The starting design was a 68-residue minibinder that lay against the chi subunit of DNA polymerase III from Candidatus Erwinia haradaeae, touching it with two helices.

Target sequence: MTNVTFYLLPPENSSQETTIKDKLIYYLAHTNWCTGKRILISCPSEKEAVKIDQALWNQPTYSFVPHNLAQQGPSYGAPIEITWSNQVFTGPRNLLINLLPYLINSFSEFLEIIDFAPNEQPWKQLARNRYKKYQSLGYQIDIQKIRSEHI

Starting binder sequence: MTKEEVDKLIDKAYDESYKAFKKEKEEIDKRSDLSEKEKYKERYKAYKKYSFQYAEKVEKLRKKLKEQ

All structures and effects on binding described here came from computation, not experiment. The binder's first helix gathered Tyr14, Ser17, Tyr18 and Phe21 around Phe64, in a target loop. Its second helix made the remaining contacts, running from the target's Asp53 and Trp57, past Phe64 and Pro66, to Trp33 and Arg38. Each mutant was compared with the baseline, the best design up to that point.

Arg43Gln, in the second helix, rendered the binder no more or less sticky in the prediction. The arginine had only grazed the target's Trp57, whereas the glutamine rested against it, as binder Phe21 now did too. These additions brought no clear benefit, and the arginine was retained.

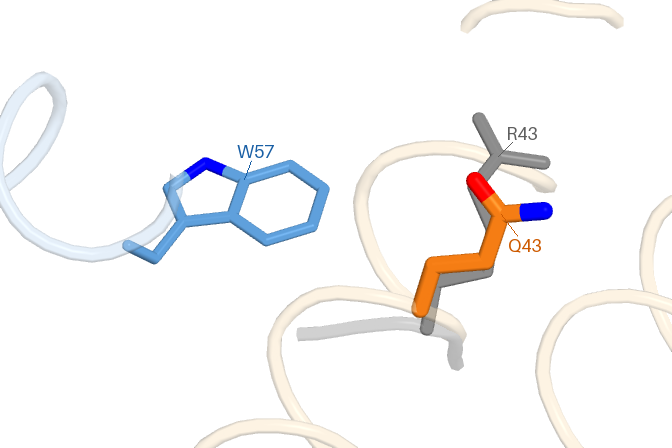
Arg43Gln beside the target's Trp57, with the old side chain in gray, the new one in orange and the target in blue. Each close-up shows one of several predicted models, with close polar atoms joined by dashes; the description keeps to bonds found in a majority of the models.

With Tyr50Val, computed binding deteriorated. The valine still touched the target's Phe64, as the tyrosine had, but binder Tyr18 lost contact with that ring. A short, branched side chain probably enclosed Phe64 less completely than a broad aromatic one. The baseline stood.

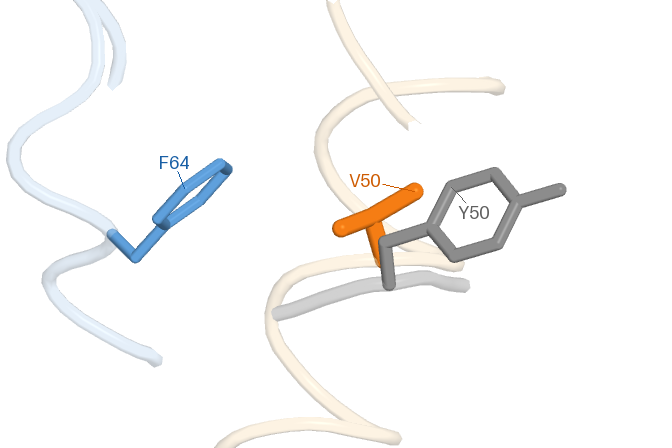
Tyr50Val and the target's Phe64.

When the binder carried Glu59Tyr, its predicted affinity fell sharply, and the mutant was discarded. The glutamate had lain against the target's Trp33 and formed a salt bridge with its Arg38. No reliable binding arrangement emerged for the mutant. Tyrosine is bulkier and uncharged, so crowding, loss of the charge pair, or both may have been responsible.

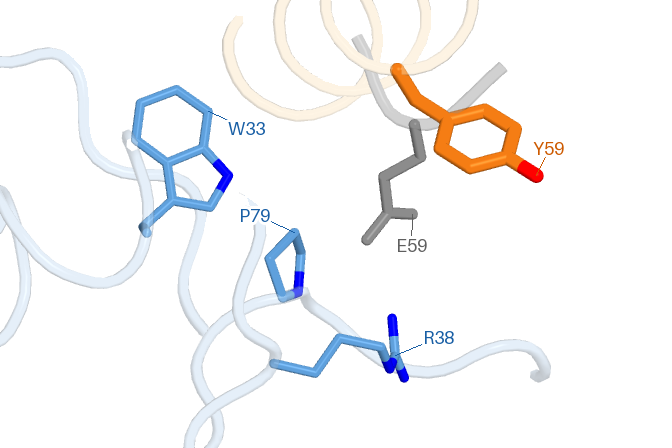
Glu59Tyr with the target's Trp33, Arg38 and Pro79.

The modelled grip of the Ser17Tyr mutant loosened. The small serine in the first helix had fitted against the target's Phe64, while the much larger tyrosine hardly met it. There was apparently no room to put another ring to use here, and the serine stayed.

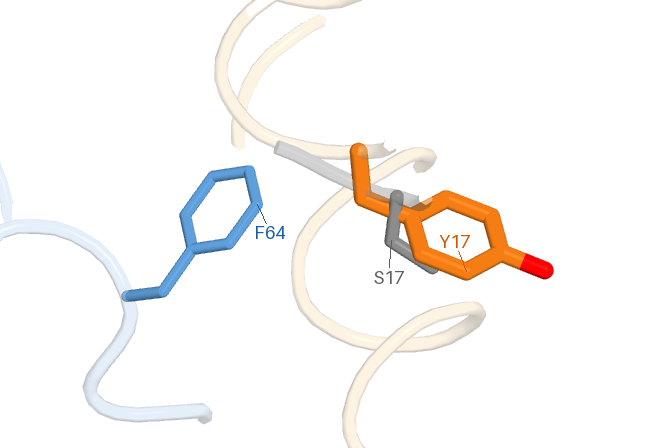
Ser17Tyr next to the target's Phe64.

When Tyr44Pro, Ala55Val and Arg62Gly were introduced together, predicted binding weakened greatly, and the complex could not be modelled with confidence. In the baseline, Tyr44 had hydrogen-bonded to the target's Asp53 and leaned on its Trp57. Ala55 had nestled among target Trp33, Pro66 and Pro79, and Arg62 had hydrogen-bonded to the backbone of target Trp33 and Cys34. Proline and glycine both tend to destabilize helices, and valine needs more space than alanine, so any of the three could have contributed. None was kept.

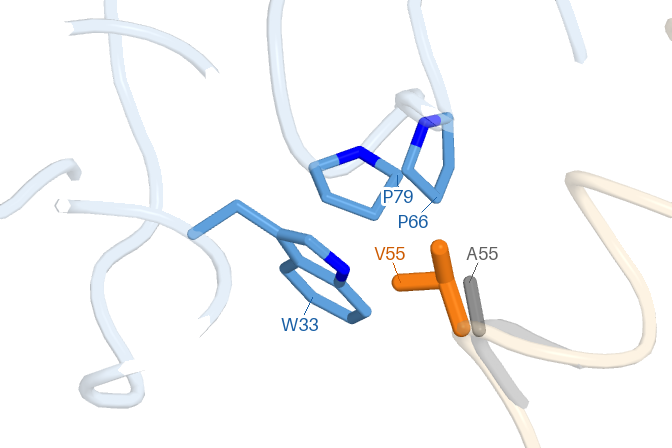
Ala55Val among the target's Trp33, Pro66 and Pro79, with the mutant laid onto the earlier design's pose.

The mutant combining Tyr47Met, Tyr50Val and Ser51Met seemed, by computation, to bind far less strongly than the baseline. It had no dependable docked structure and was set aside. All three original residues had touched the target's Phe64, and Tyr47 had also hydrogen-bonded to the backbone of target Ser63 and Val65, which a methionine side chain cannot reproduce. Tyr50Val had already been unfavorable alone, but the share of each methionine could not be separated.

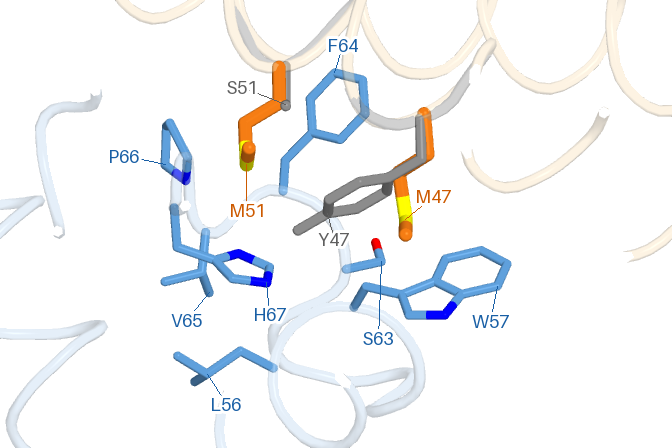
Tyr47Met and Ser51Met near the target's Trp57 and residues 63 to 67, with the mutant laid onto the earlier design's pose.

Tyr14Lys rendered the binder stickier toward the target in the model. Like the tyrosine, the lysine lay against the target's Phe64, presumably using the hydrocarbon part of its side chain. The differences appeared elsewhere: binder Tyr40 gained a hydrogen bond to target Asn58 and binder Tyr54 gained one to target Trp33, while binder Tyr47 lost its bond to the backbone of target Ser63. The benefit may thus have come from a small resettling of the whole interface. This mutant became the baseline.

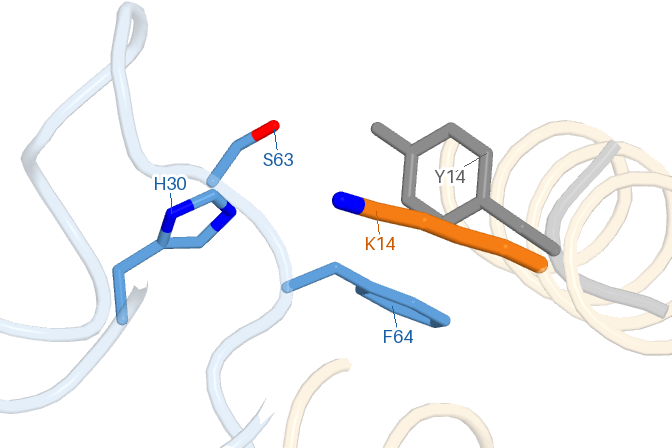
Tyr14Lys with the target's His30, Ser63 and Phe64.

With Tyr44Phe, predicted binding deteriorated relative to the new baseline. Removing the hydroxyl abolished the hydrogen bond to the target's Asp53, and binder Tyr40 also lost its bond to target Gln54. The phenylalanine kept the contact with target Trp57 and added packing on Asp53, Gln54 and His67, but in this setting that apparently did not repay the polar losses. The baseline was unchanged.

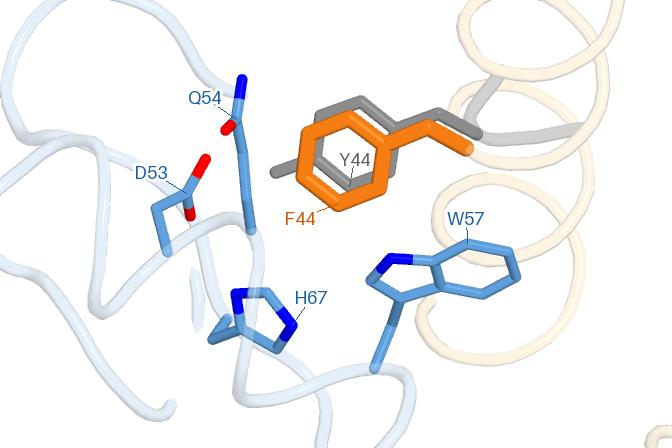
Tyr44Phe among the target's Asp53, Gln54, Trp57 and His67.

When the binder carried Tyr47Asp, its computed affinity fell steeply. The tyrosine had spanned the target's Trp57, Phe64 and His67 while hydrogen-bonding to the backbone of Phe64 and Val65. The aspartate reached only Trp57. Binder Lys48 traded its hydrogen bond to target Asn68 for one to His67, and binder Glu56 picked up target Tyr76. A short, charged side chain was probably a poor occupant of this largely aromatic space, and Tyr47 was retained.

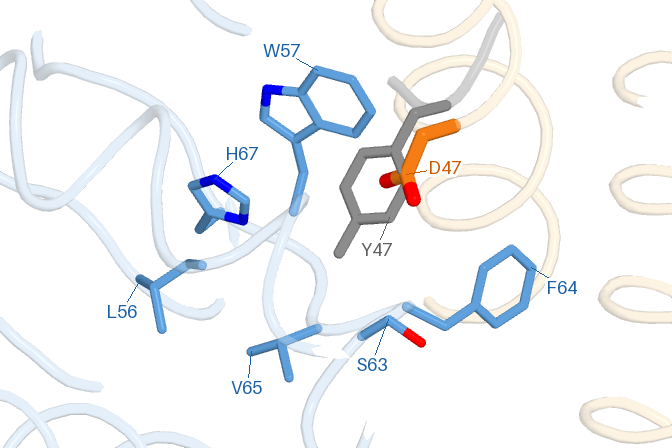
Tyr47Asp with the target's Leu56, Trp57, Ser63, Phe64, Val65 and His67.

The predicted grip of the mutant bearing Tyr40Lys, Ala55Tyr and Glu56Lys loosened markedly. Lys40 held no lasting contact, giving up the tyrosine's hydrogen bonds to target Gln54 and Asn58 and its packing on Trp57. Tyr55 reached target Arg38 and Tyr76 but left Trp33, and Lys56 touched Tyr76 where the glutamate had been essentially free. Among other shifts, binder Lys14 slid from target Phe64 to Tyr62, and binder Tyr54 lost its bond to target Trp33. The new contacts seemed to come at the expense of better ones, although no single substitution could be blamed. All three were dropped.

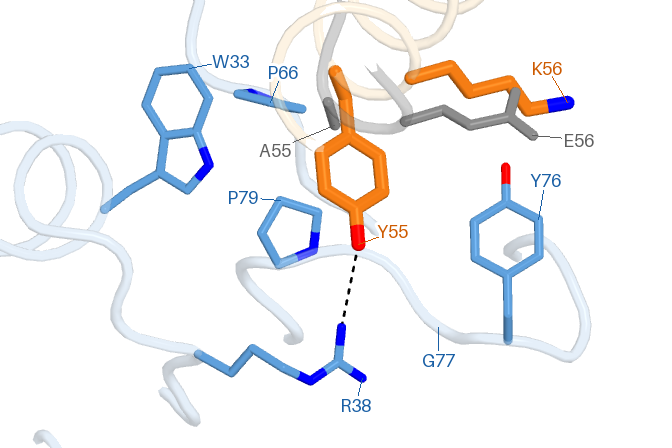
Ala55Tyr and Glu56Lys near the target's Trp33, Arg38, Pro66, Tyr76 and Pro79.

When Ser51Thr was introduced, modelled binding improved. The serine had touched the target's Phe64 and Pro66, and the threonine reached the intervening Val65 as well. Binder Tyr44 also came to rest on target His67. The added methyl group probably filled a small gap against the loop without sacrificing the hydroxyl. Thr51 joined Lys14 in the baseline.

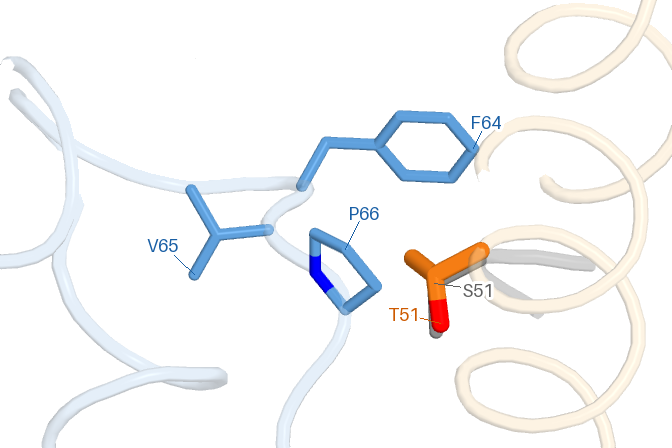
Ser51Thr against the target's Phe64, Val65 and Pro66.

The mutant with Ser17Trp, Tyr54Phe and Ala55Val appeared in the prediction to bind much less strongly, and its position on the target was uncertain. It enlarged two small binder residues, Ser17 beside target Phe64 and Ala55 beside target Trp33, Pro66 and Pro79. It also removed the hydroxyl through which Tyr54 had bonded to target Trp33. Crowding would agree with the earlier Ser17Tyr result, but the causes were not isolated. The baseline stood.

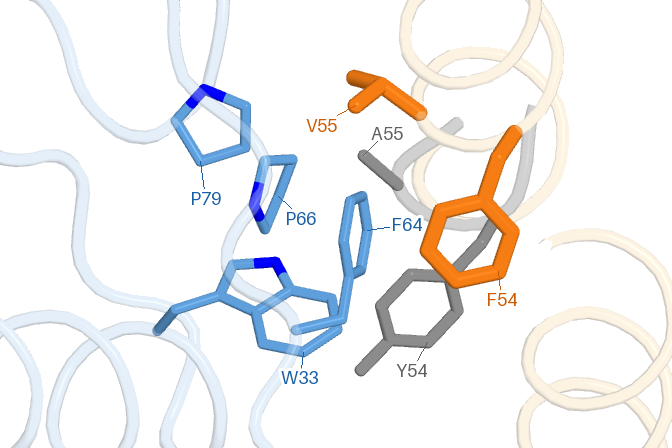
Ala55Val and Tyr54Phe with the target's Trp33, Phe64, Pro66 and Pro79.

Arg43Gln, made now alongside Lys14 and Thr51, left predicted stickiness about the same. This time the arginine had rested on the target's Trp57 and the glutamine only brushed it, while binder Tyr40 gained a hydrogen bond to that tryptophan. The contact from position 43 thus came and went with little consequence, and the substitution was not adopted.

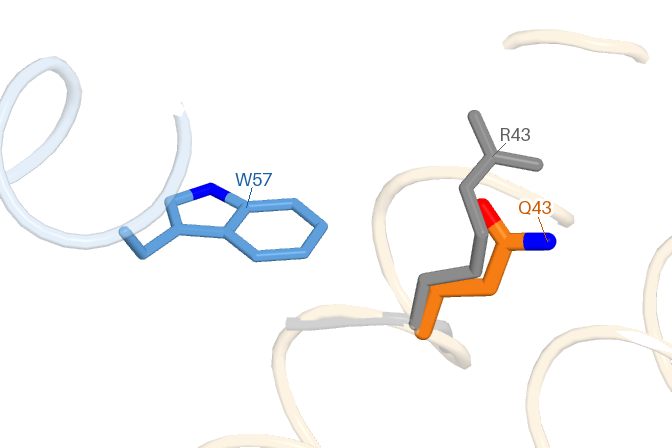
Arg43Gln beside the target's Trp57.

With Tyr18Phe, computed binding held steady. Either ring packed against the target's Phe64, suggesting that the hydroxyl was dispensable. Binder Tyr40 again gained a hydrogen bond to target Trp57 without evident benefit. Tyr18 remained.

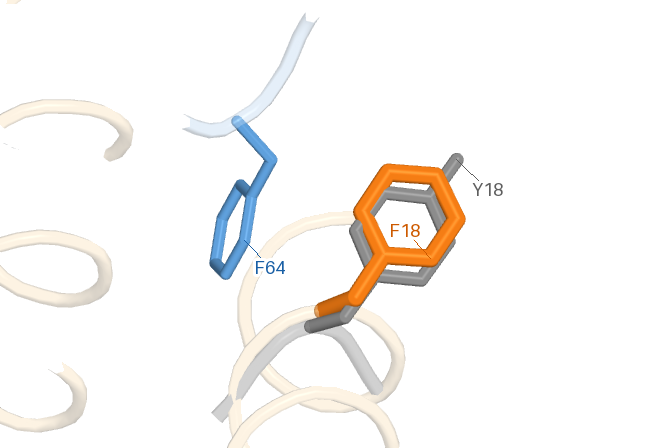
Tyr18Phe and the target's Phe64.

When the binder carried Phe21Tyr, Arg43Gln and Tyr44Phe together, its predicted affinity rose. Tyr21 preserved the packing on the target's Phe64 and added a hydrogen bond to its Trp57, which Gln43 touched as the arginine had. Phe44 again exchanged the bond to target Asp53 for broader packing, but this time binder Lys48 gained a salt bridge to that aspartate and packed on target Asn68. Binder Tyr40 lost contact with target Gln54. The new polar partners for Trp57 and Asp53 may explain why a substitution unfavorable alone was accommodated here. Phe21Tyr was never tested separately, however, so the credit belonged to the set, which became the baseline.

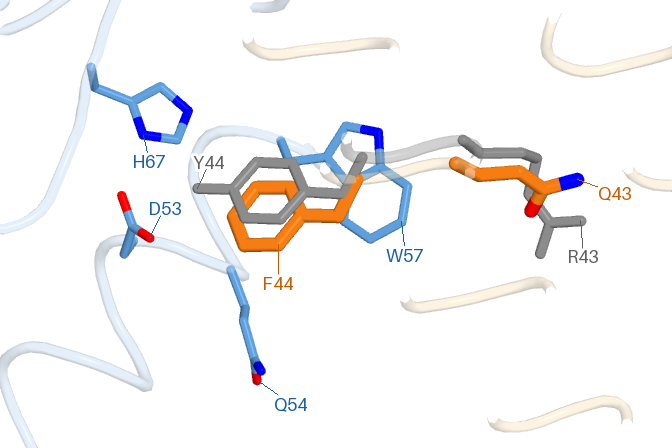
Tyr44Phe and Arg43Gln with the target's Asp53, Gln54, Trp57 and His67.

The modelled grip of the Glu56Asn mutant neither tightened nor loosened. The asparagine hydrogen-bonded to the target's Tyr76, which the glutamate had scarcely reached. A bond at the rim of an interface competes with water and may yield little net gain. The glutamate was kept.

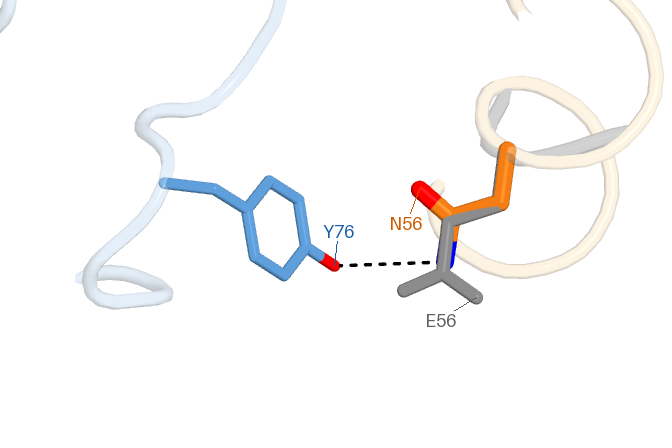
Glu56Asn next to the target's Tyr76.

The best design therefore carried Tyr14Lys, Phe21Tyr, Arg43Gln, Tyr44Phe and Ser51Thr. It was predicted to bind far better than the starting design, through a confidently modelled interface.

Final binder sequence: MTKEEVDKLIDKAKDESYKAYKKEKEEIDKRSDLSEKEKYKEQFKAYKKYTFQYAEKVEKLRKKLKEQ

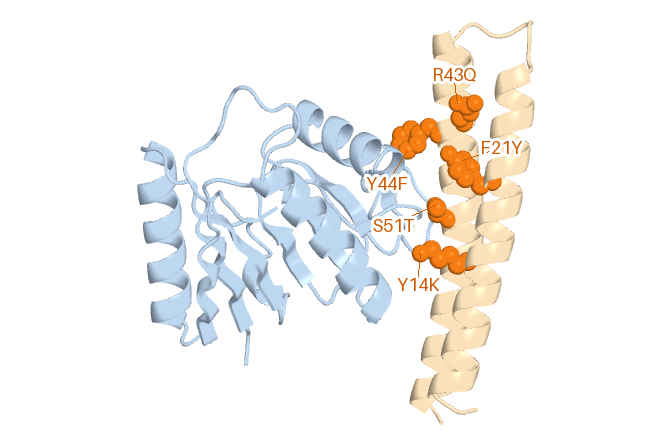
The whole final complex, with the target in pale blue, the binder in pale orange and the side chains that differ from the start as orange spheres.

Overall, the predictions favored a binder that enclosed the target's Phe64 and engaged both its Trp57 and its Trp33. Around Phe64, the preferred binder residues were tyrosine at 47 to pack and bond to the loop backbone, an aromatic ring at 50, a small serine at 17, threonine at 51 and lysine at 14, with either ring serving at 18. Near target Trp57 and Asp53, the best combination had binder tyrosines at 21 and 40 and Lys48 paired with the aspartate; phenylalanine at 44 was favored only in company. At target Trp33 and Arg38, it retained binder Tyr54, Ala55, Arg62 and the salt-bridging Glu59, although only the last was probed alone. Binder positions 43 and 56 tolerated the polar replacements tried singly.

The predictions argued against shortening the binder's rings at 47 and 50, adding bulk at 17 or replacing its acid at 59 with tyrosine. Less directly, they discouraged larger residues at 55 and helix breakers in the second helix. They favored modest changes that preserved the fit around the target's aromatic side chains over new contacts at the rim.